The starting design is a 94-residue minibinder, modelled with two of its helices lying against the target, a MaoC-like domain-containing protein from Halobacteria. All structures and binding effects described here are computed, not measured.

Target sequence: MSGPVRYYDDLSVGDTFETRGRTITETHLVTHAGNTGDMNELQMNAAYAADTKFGERPVHAPLTYSVMEGLITSDFRNEASNVCYYGLDSMRILAATFVGDTITVHREIVDKRDKSPGGIVTFRDEVTTDDGRTVLVCETLEYIRKRPEGE

Starting binder: FHMSRDDKDELQSGKIFLQRALRKAEANSGDSNIKRLRGLLREFREVKEEFQDKLAEIKKNGKLKKQAKTAEEALAIIDKILAILERNLKRALQ

The predicted pose of the binder on its target:
Amino acid sequence: MSGPVRYYDDLSVGDTFETRGRTITETHLVTHAGNTGDMNELQMNAAYAADTKFGERPVHAPLTYSVMEGLITSDFRNEASNVCYYGLDSMRILAATFVGDTITVHREIVDKRDKSPGGIVTFRDEVTTDDGRTVLVCETLEYIRKRPEGE
Amino acid sequence: FHMSRDDKDELQSGKIFLQRALRKAEANSGDSNIKRLRGLLREFREVKEEFQDKLAEIKKNGKLKKQAKTAEEALAIIDKILAILERNLKRALQ
């Protein structure tokens, strides 16, 4: 499911959006490890993880970010405005995510700047879990088209 | 001393993580694995030091009363976890 068409002209600093939830599964963890080669002991060995303060395998931080991007793509972005990932100015991992956590993305527009024929929109993105943790924060920059003439 | 919104969120999320860890410690109150118990004690003592240092910095700014309370609550949770682990280790060494 795609979000409604959101042209640069339709967006204002201070606007907020929220995605649906997505539950992180063991399949996500194992597939991410296989795809990337990131087979760190903490993520791959449940017996090892049980002996740490985490008590269970935490999700790779880049995987949490990737699921965030998937949620944004599904619920916010629309191909008509041809959103292009422009950049990432910062990212901070504030807490671990675990298999079984359901994450939701909360977006706020914090800056807009014209860049013909569209503009760069800066979002502050926060990823939260169903138990109230904020696990990841970042500033995402997206290139978004202006509304076509006559629309 | 100043705390950003991210620093405040990190502190609150840390407390929630510790609540989760406490529930796991309570569920495993029969744990008798000495190596695991010693490792967990070391790790949570390190976490305690981190929160003690955070609390000391937070108290430098009297306008951070919410955050000081959160850090104090986190420390109380850590002490409960340590008490369970210490009890389990003492029992396992008998």

Helix 1 begins with a charged patch, where binder R5 pairs with target E126, binder D6 with target R124, and binder D7 and E10 with target R92. Further along, binder S13 and I16 rest on target G132 to T134, binder F17 sits against target K53, F54 and F98, and binder R20 reaches an acidic cluster. From helix 2, binder R36, L40, E43 and F44 line target D51 to K53. Each variant is built on and compared with the current lead, the best design so far, which is initially this one.

## Variant 1: R36Y

Q: If we swap in R36Y, does the binder hold onto the target any differently?

A: Yes, it is predicted to lose much of its hold. Binder R36 lies against target D51 and forms a salt bridge with it, whereas the variant cannot be placed reliably. Tyrosine removes the charge, but the trouble may instead be a rigid ring replacing a flexible chain. R36 stays.

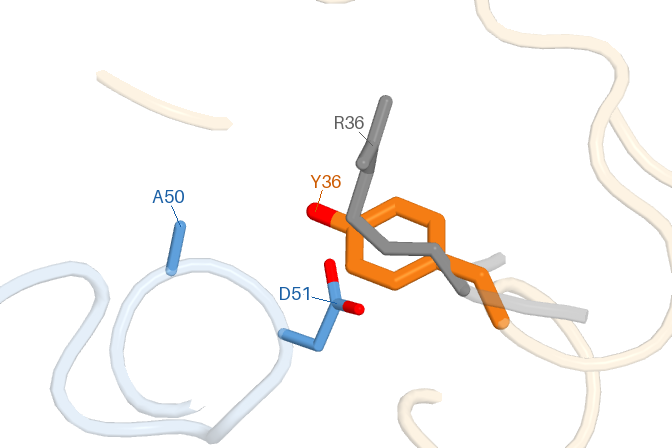
R36Y beside target A50 and D51, with the old side chain in gray, the new one in orange and target residues in blue. Dashes in these pictures mark polar contacts in a single prediction; the discussion ignores those that don't recur across predictions.

## Variant 2: Q12K

Q: How would Q12K change the binder's engagement with the target?

A: It leaves predicted engagement about the same. Neither glutamine nor lysine makes a lasting target contact from this helix 1 position, so the added charge apparently finds no partner. The current lead stands.

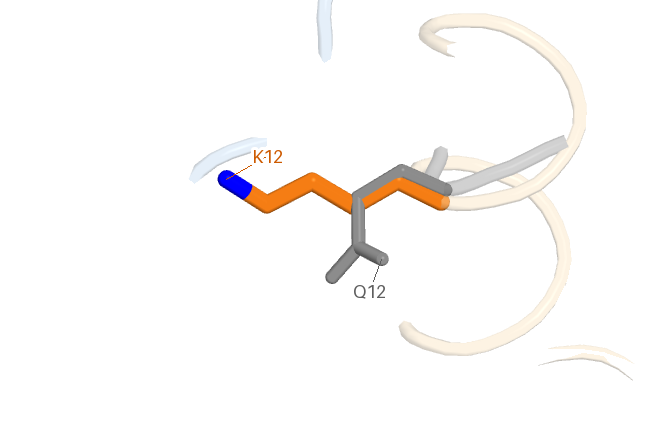
Q12K, with no target residue near enough to draw.

## Variant 3: D9E

Q: Explain what D9E does to binding.

A: It leaves computed binding essentially unchanged. Binder D9, on helix 1, sits near the like charge of target E126. The longer glutamate reaches target R124 for a salt bridge but remains close to E126, so continuing repulsion may limit any benefit. The substitution is not kept.

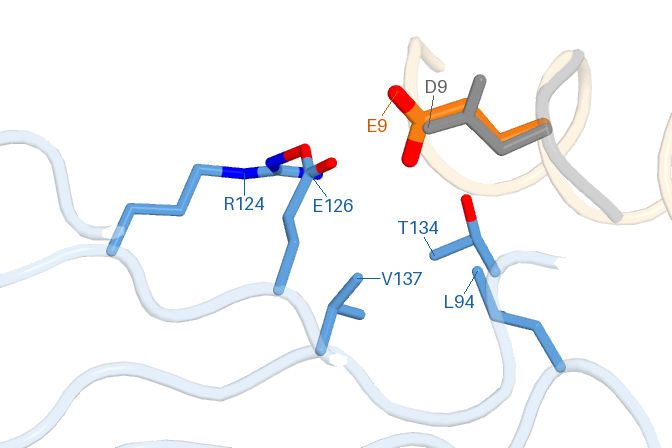
D9E among target L94, R124, E126, T134 and V137.

## Variant 4: D6E+D7L

Q: With D6E+D7L swapped in, does the binder hold on any differently?

A: Yes, its predicted hold is far weaker. In the current lead, these helix 1 aspartates pair with target R124 and R92 respectively, and the variant has no dependable bound arrangement. Leucine cannot form a salt bridge and glutamate may overshoot its partner, but the effects cannot be separated. Both aspartates stay.

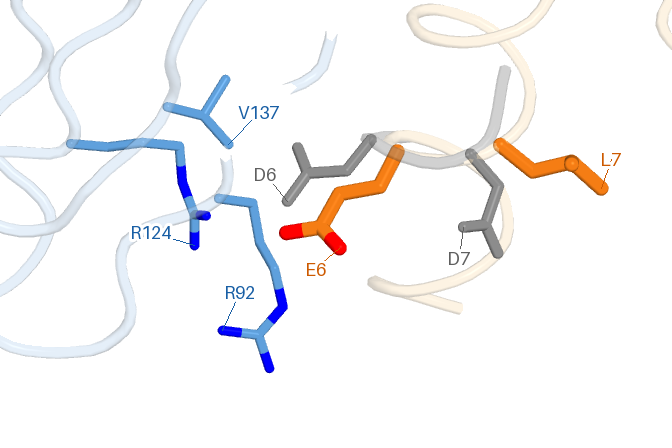
D6E+D7L with target R92, R124 and V137.

## Variant 5: E43D

Q: How would E43D change engagement with the target?

A: Modelled engagement is much as before. Binder E43, on helix 2, rests on target T52 and K53 and hydrogen bonds to the K53 backbone. The shorter aspartate keeps its K53 interactions, which may be what matters here. It leaves T52, and binder R36 loses its salt bridge to target D51, at no evident cost. The current lead is unchanged.

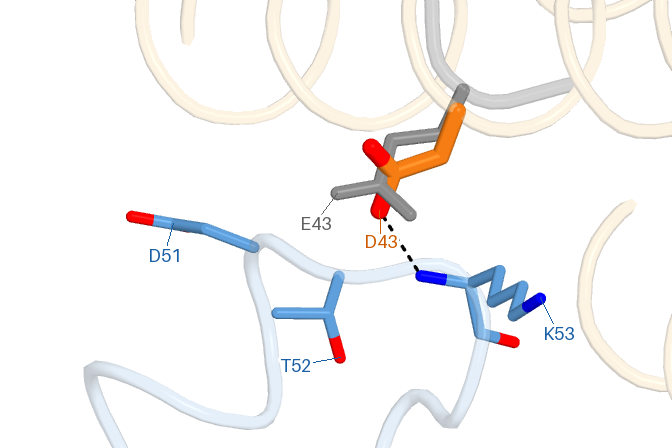
E43D next to target D51, T52 and K53.

## Variant 6: I16Q+R20M

Q: Explain what I16Q+R20M does to binding.

A: It severely impairs predicted binding, leaving the binder's placement uncertain. On helix 1, I16 packs against target G132 and R133, while R20 lies on target F98 and forms salt bridges with target E56, D101 and D131. Glutamine makes a hydrophobic contact polar, and methionine offers the acids no charge. Either could be responsible, and neither is kept.

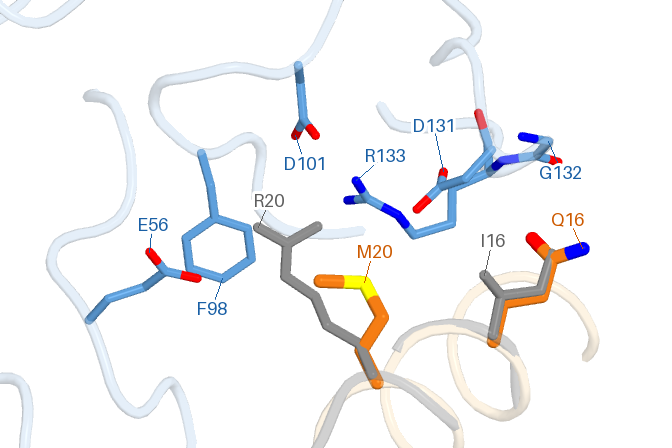
I16Q+R20M with target E56, F98, D101, D131, G132 and R133.

## Variant 7: R20M+F44M

Q: If we swap in R20M+F44M, does the binder's hold change?

A: Yes, it is expected to hold far less well, and no trustworthy complex emerges. The variant gives up both the charge of binder R20 and the helix 2 ring that leans on target K53. Two large losses sharing R20M suggest that the acidic cluster needs a positive partner, although R20M is never tested alone. The variant is dropped.

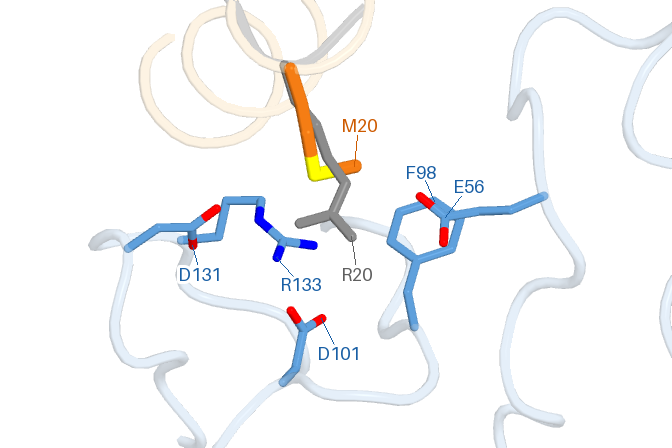
R20M laid onto the earlier design's pose, with target E56, F98, D101, D131 and R133.

## Variant 8: E10W

Q: How would E10W alter the binder's engagement?

A: It weakens predicted engagement. Binder E10, on helix 1, pairs with target R92 and lies against target L94. With tryptophan, the binding mode is unresolved. Losing the charge is a plausible cause, and the bulky ring may add to it. E10 stays.

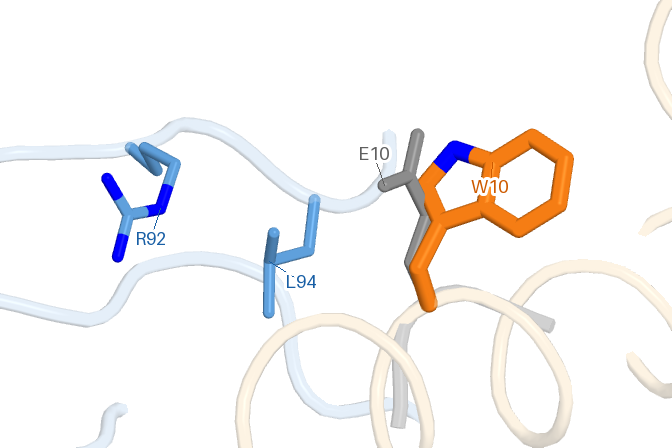
E10W beside target R92 and L94.

## Variant 9: L40Q

Q: Explain the effect of L40Q on binding.

A: It enhances computed binding. Binder L40, on helix 2, simply rests on target T52. Glutamine instead hydrogen bonds to the backbone of target A50, while its own backbone bonds to that of target D51. Nearby, binder R36 shifts onto A50 and binder K35 takes over the salt bridge to D51. An amide probably suits this accessible backbone better than a hydrocarbon does. This variant becomes the current lead.

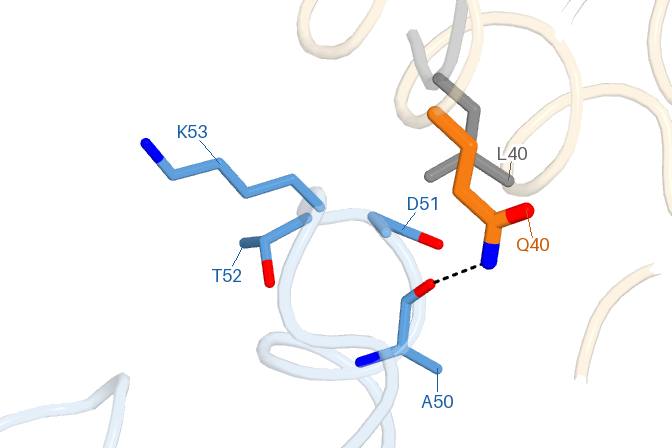
L40Q with target A50, D51, T52 and K53.

## Variant 10: E10I

Q: Does swapping in E10I make the binder hold on any differently?

A: Yes, it is predicted to lose some hold. Isoleucine preserves the packing against target L94 but cannot pair with target R92, suggesting that hydrophobic contact does not replace the salt bridge. The substitution is set aside.

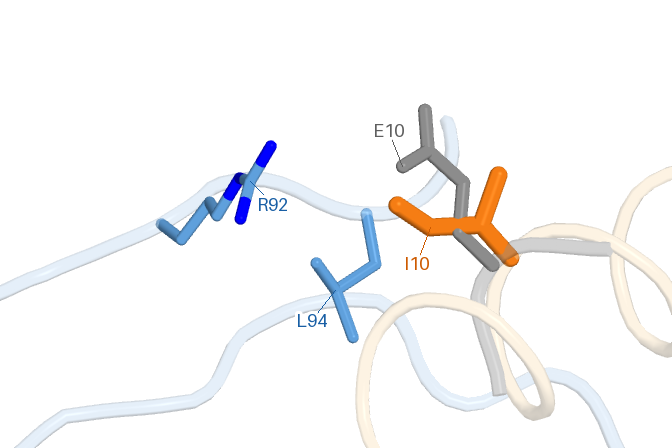
E10I beside target R92 and L94.

## Variant 11: Q12K+E43D

Q: How would Q12K+E43D change engagement with the target?

A: It strengthens modelled engagement. Binder K12 now grazes target G132, and binder D43 keeps the glutamate's contacts with target T52 and K53. Binder R36 regains contact with target D51, while salt bridges from binder R20 to target D131 and from binder K35 to D51 disappear. These shifts do not clearly explain the gain. Each substitution was neutral alone before L40Q, so their combination or the new background may matter. Both join the current lead.

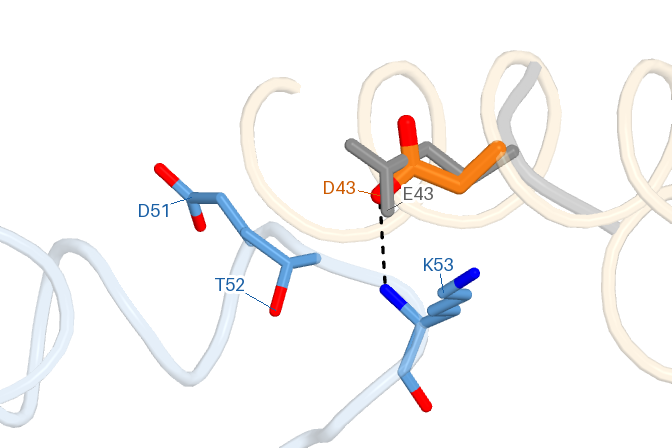
E43D with target D51, T52 and K53.

## Variant 12: K12L+Q40E

Q: Explain what K12L+Q40E does to binding.

A: It greatly impairs predicted binding, and the binder has no well-defined position. Binder K12 only brushes target G132, whereas binder Q40 bonds to the target backbone at A50 and D51. Glutamate lacks the amide's hydrogen bond donor and brings negative charge near D51, making Q40E the likelier cause, though K12L may contribute. Neither is kept.

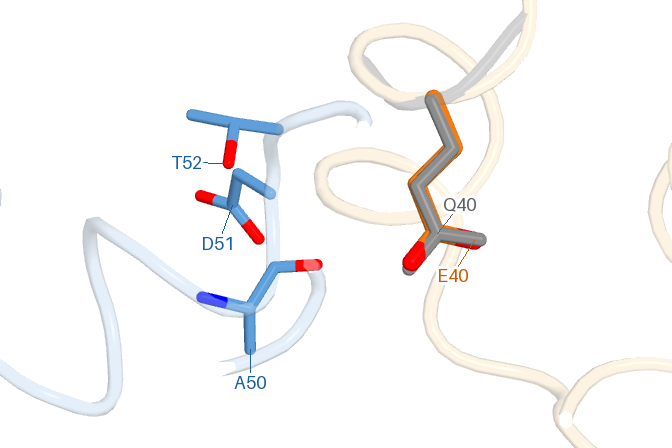
Q40E laid onto the earlier design's pose, with target A50, D51 and T52.

## Variant 13: D31E

Q: If D31E is swapped in, does the binder hold on any differently?

A: Not really; the predicted hold is as before. This binder loop position makes no persistent target contact with either acid. Binder R36 slips off target D51, apparently without consequence. The current lead stands.

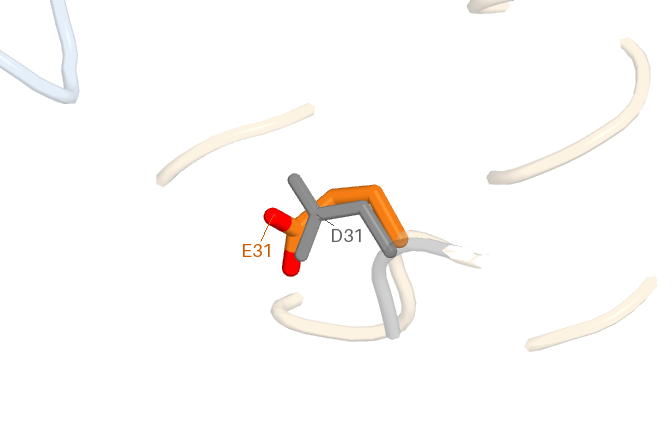
D31E, with no target residue close enough to show.

## Variant 14: E10G

Q: How would E10G change the binder's engagement?

A: It weakens computed engagement. Glycine loses the salt bridge to target R92, scarcely reaches target L94 and may loosen the helix. New contacts from binder R5, D6 and D9 to target E108, V137 and T134, respectively, do not compensate. Tryptophan, isoleucine and glycine all fall short here, pointing to the missing negative charge. E10 is retained.

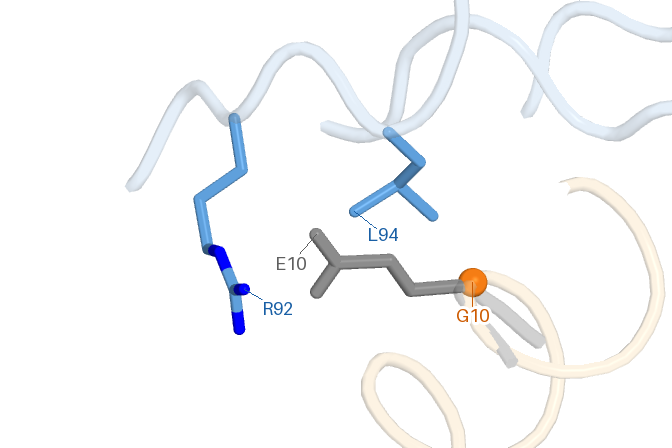
E10G beside target R92 and L94.

## Variant 15: A56E

Q: Explain what A56E in the binder does to binding.

A: It leaves expected binding about the same. Neither alanine nor glutamate consistently meets the target from this part of helix 2, which probably explains the indifference. The substitution is not carried forward.

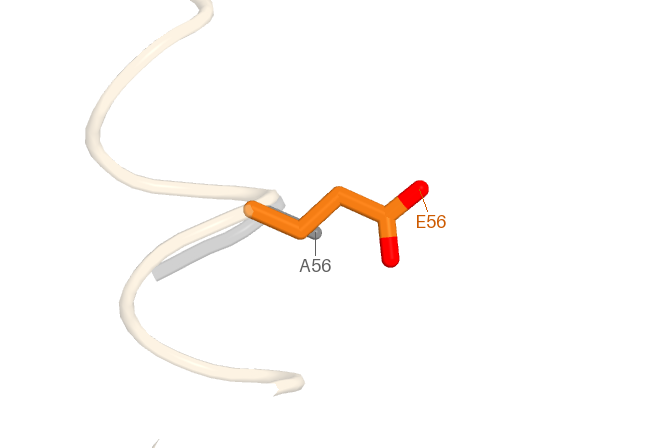
Binder A56E, with no target residue near enough to draw.

## Variant 16: D9L

Q: If we swap in D9L, does the binder hold onto the target any differently?

A: Yes, it is predicted to hold on better. Leucine removes the negative charge near target E126 and settles against target T134. Elsewhere, binder K35 recovers its salt bridge with target D51. Since D9E kept the charge and brought no gain, relief of repulsion together with new packing is a reasonable explanation. D9L is kept.

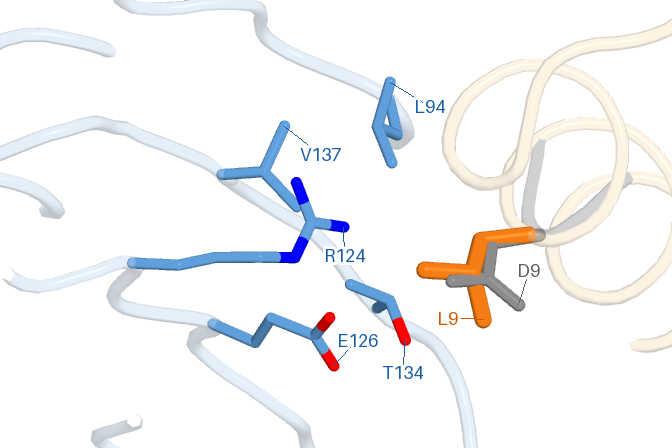
D9L among target L94, R124, E126, T134 and V137.

## What this target wants from a binder

The best design overall carries D9L+Q12K+L40Q+E43D. It is predicted to bind far better than the starting design, and its interface is modelled with confidence.

Final binder: FHMSRDDKLELKSGKIFLQRALRKAEANSGDSNIKRLRGQLRDFREVKEEFQDKLAEIKKNGKLKKQAKTAEEALAIIDKILAILERNLKRALQ

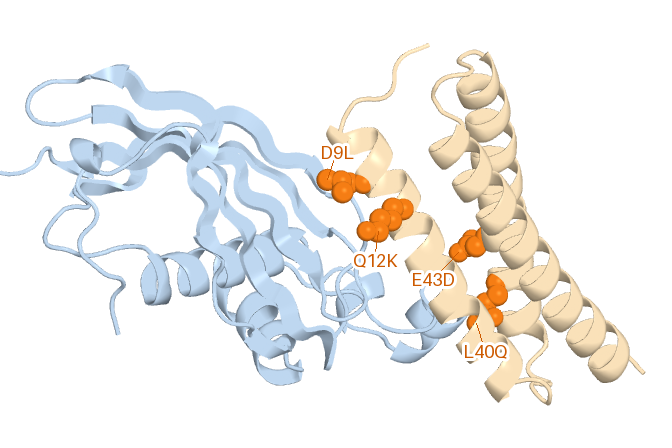
The final complex, with the target in pale blue, the binder in pale orange and side chains that differ from the start as orange spheres.

On binder helix 1, the predictions favor an acid at position 10 for target R92 and a hydrophobic side chain at 9 against target T134. Paired substitutions also support, less directly, keeping aspartates at 6 and 7 for the target's arginines, isoleucine at 16, and arginine at 20 for target E56 and D101. Binder R5, S13 and F17 keep their contacts but are untested.

On helix 2, they favor arginine over tyrosine at 36 and a neutral hydrogen bond donor at 40 for the target backbone around A50. Either acid at 43 can bond to the backbone of target K53, against which binder F44 also rests. Binder D43 appears in an improvement only alongside K12, with Q40 present.

The predictions argue against removing the charge at binder position 10 and, more tentatively, against neutralizing 7 or 20 or placing an acid at 40. The substitutions tried away from the interface, at binder 31 and 56, offer no computed benefit.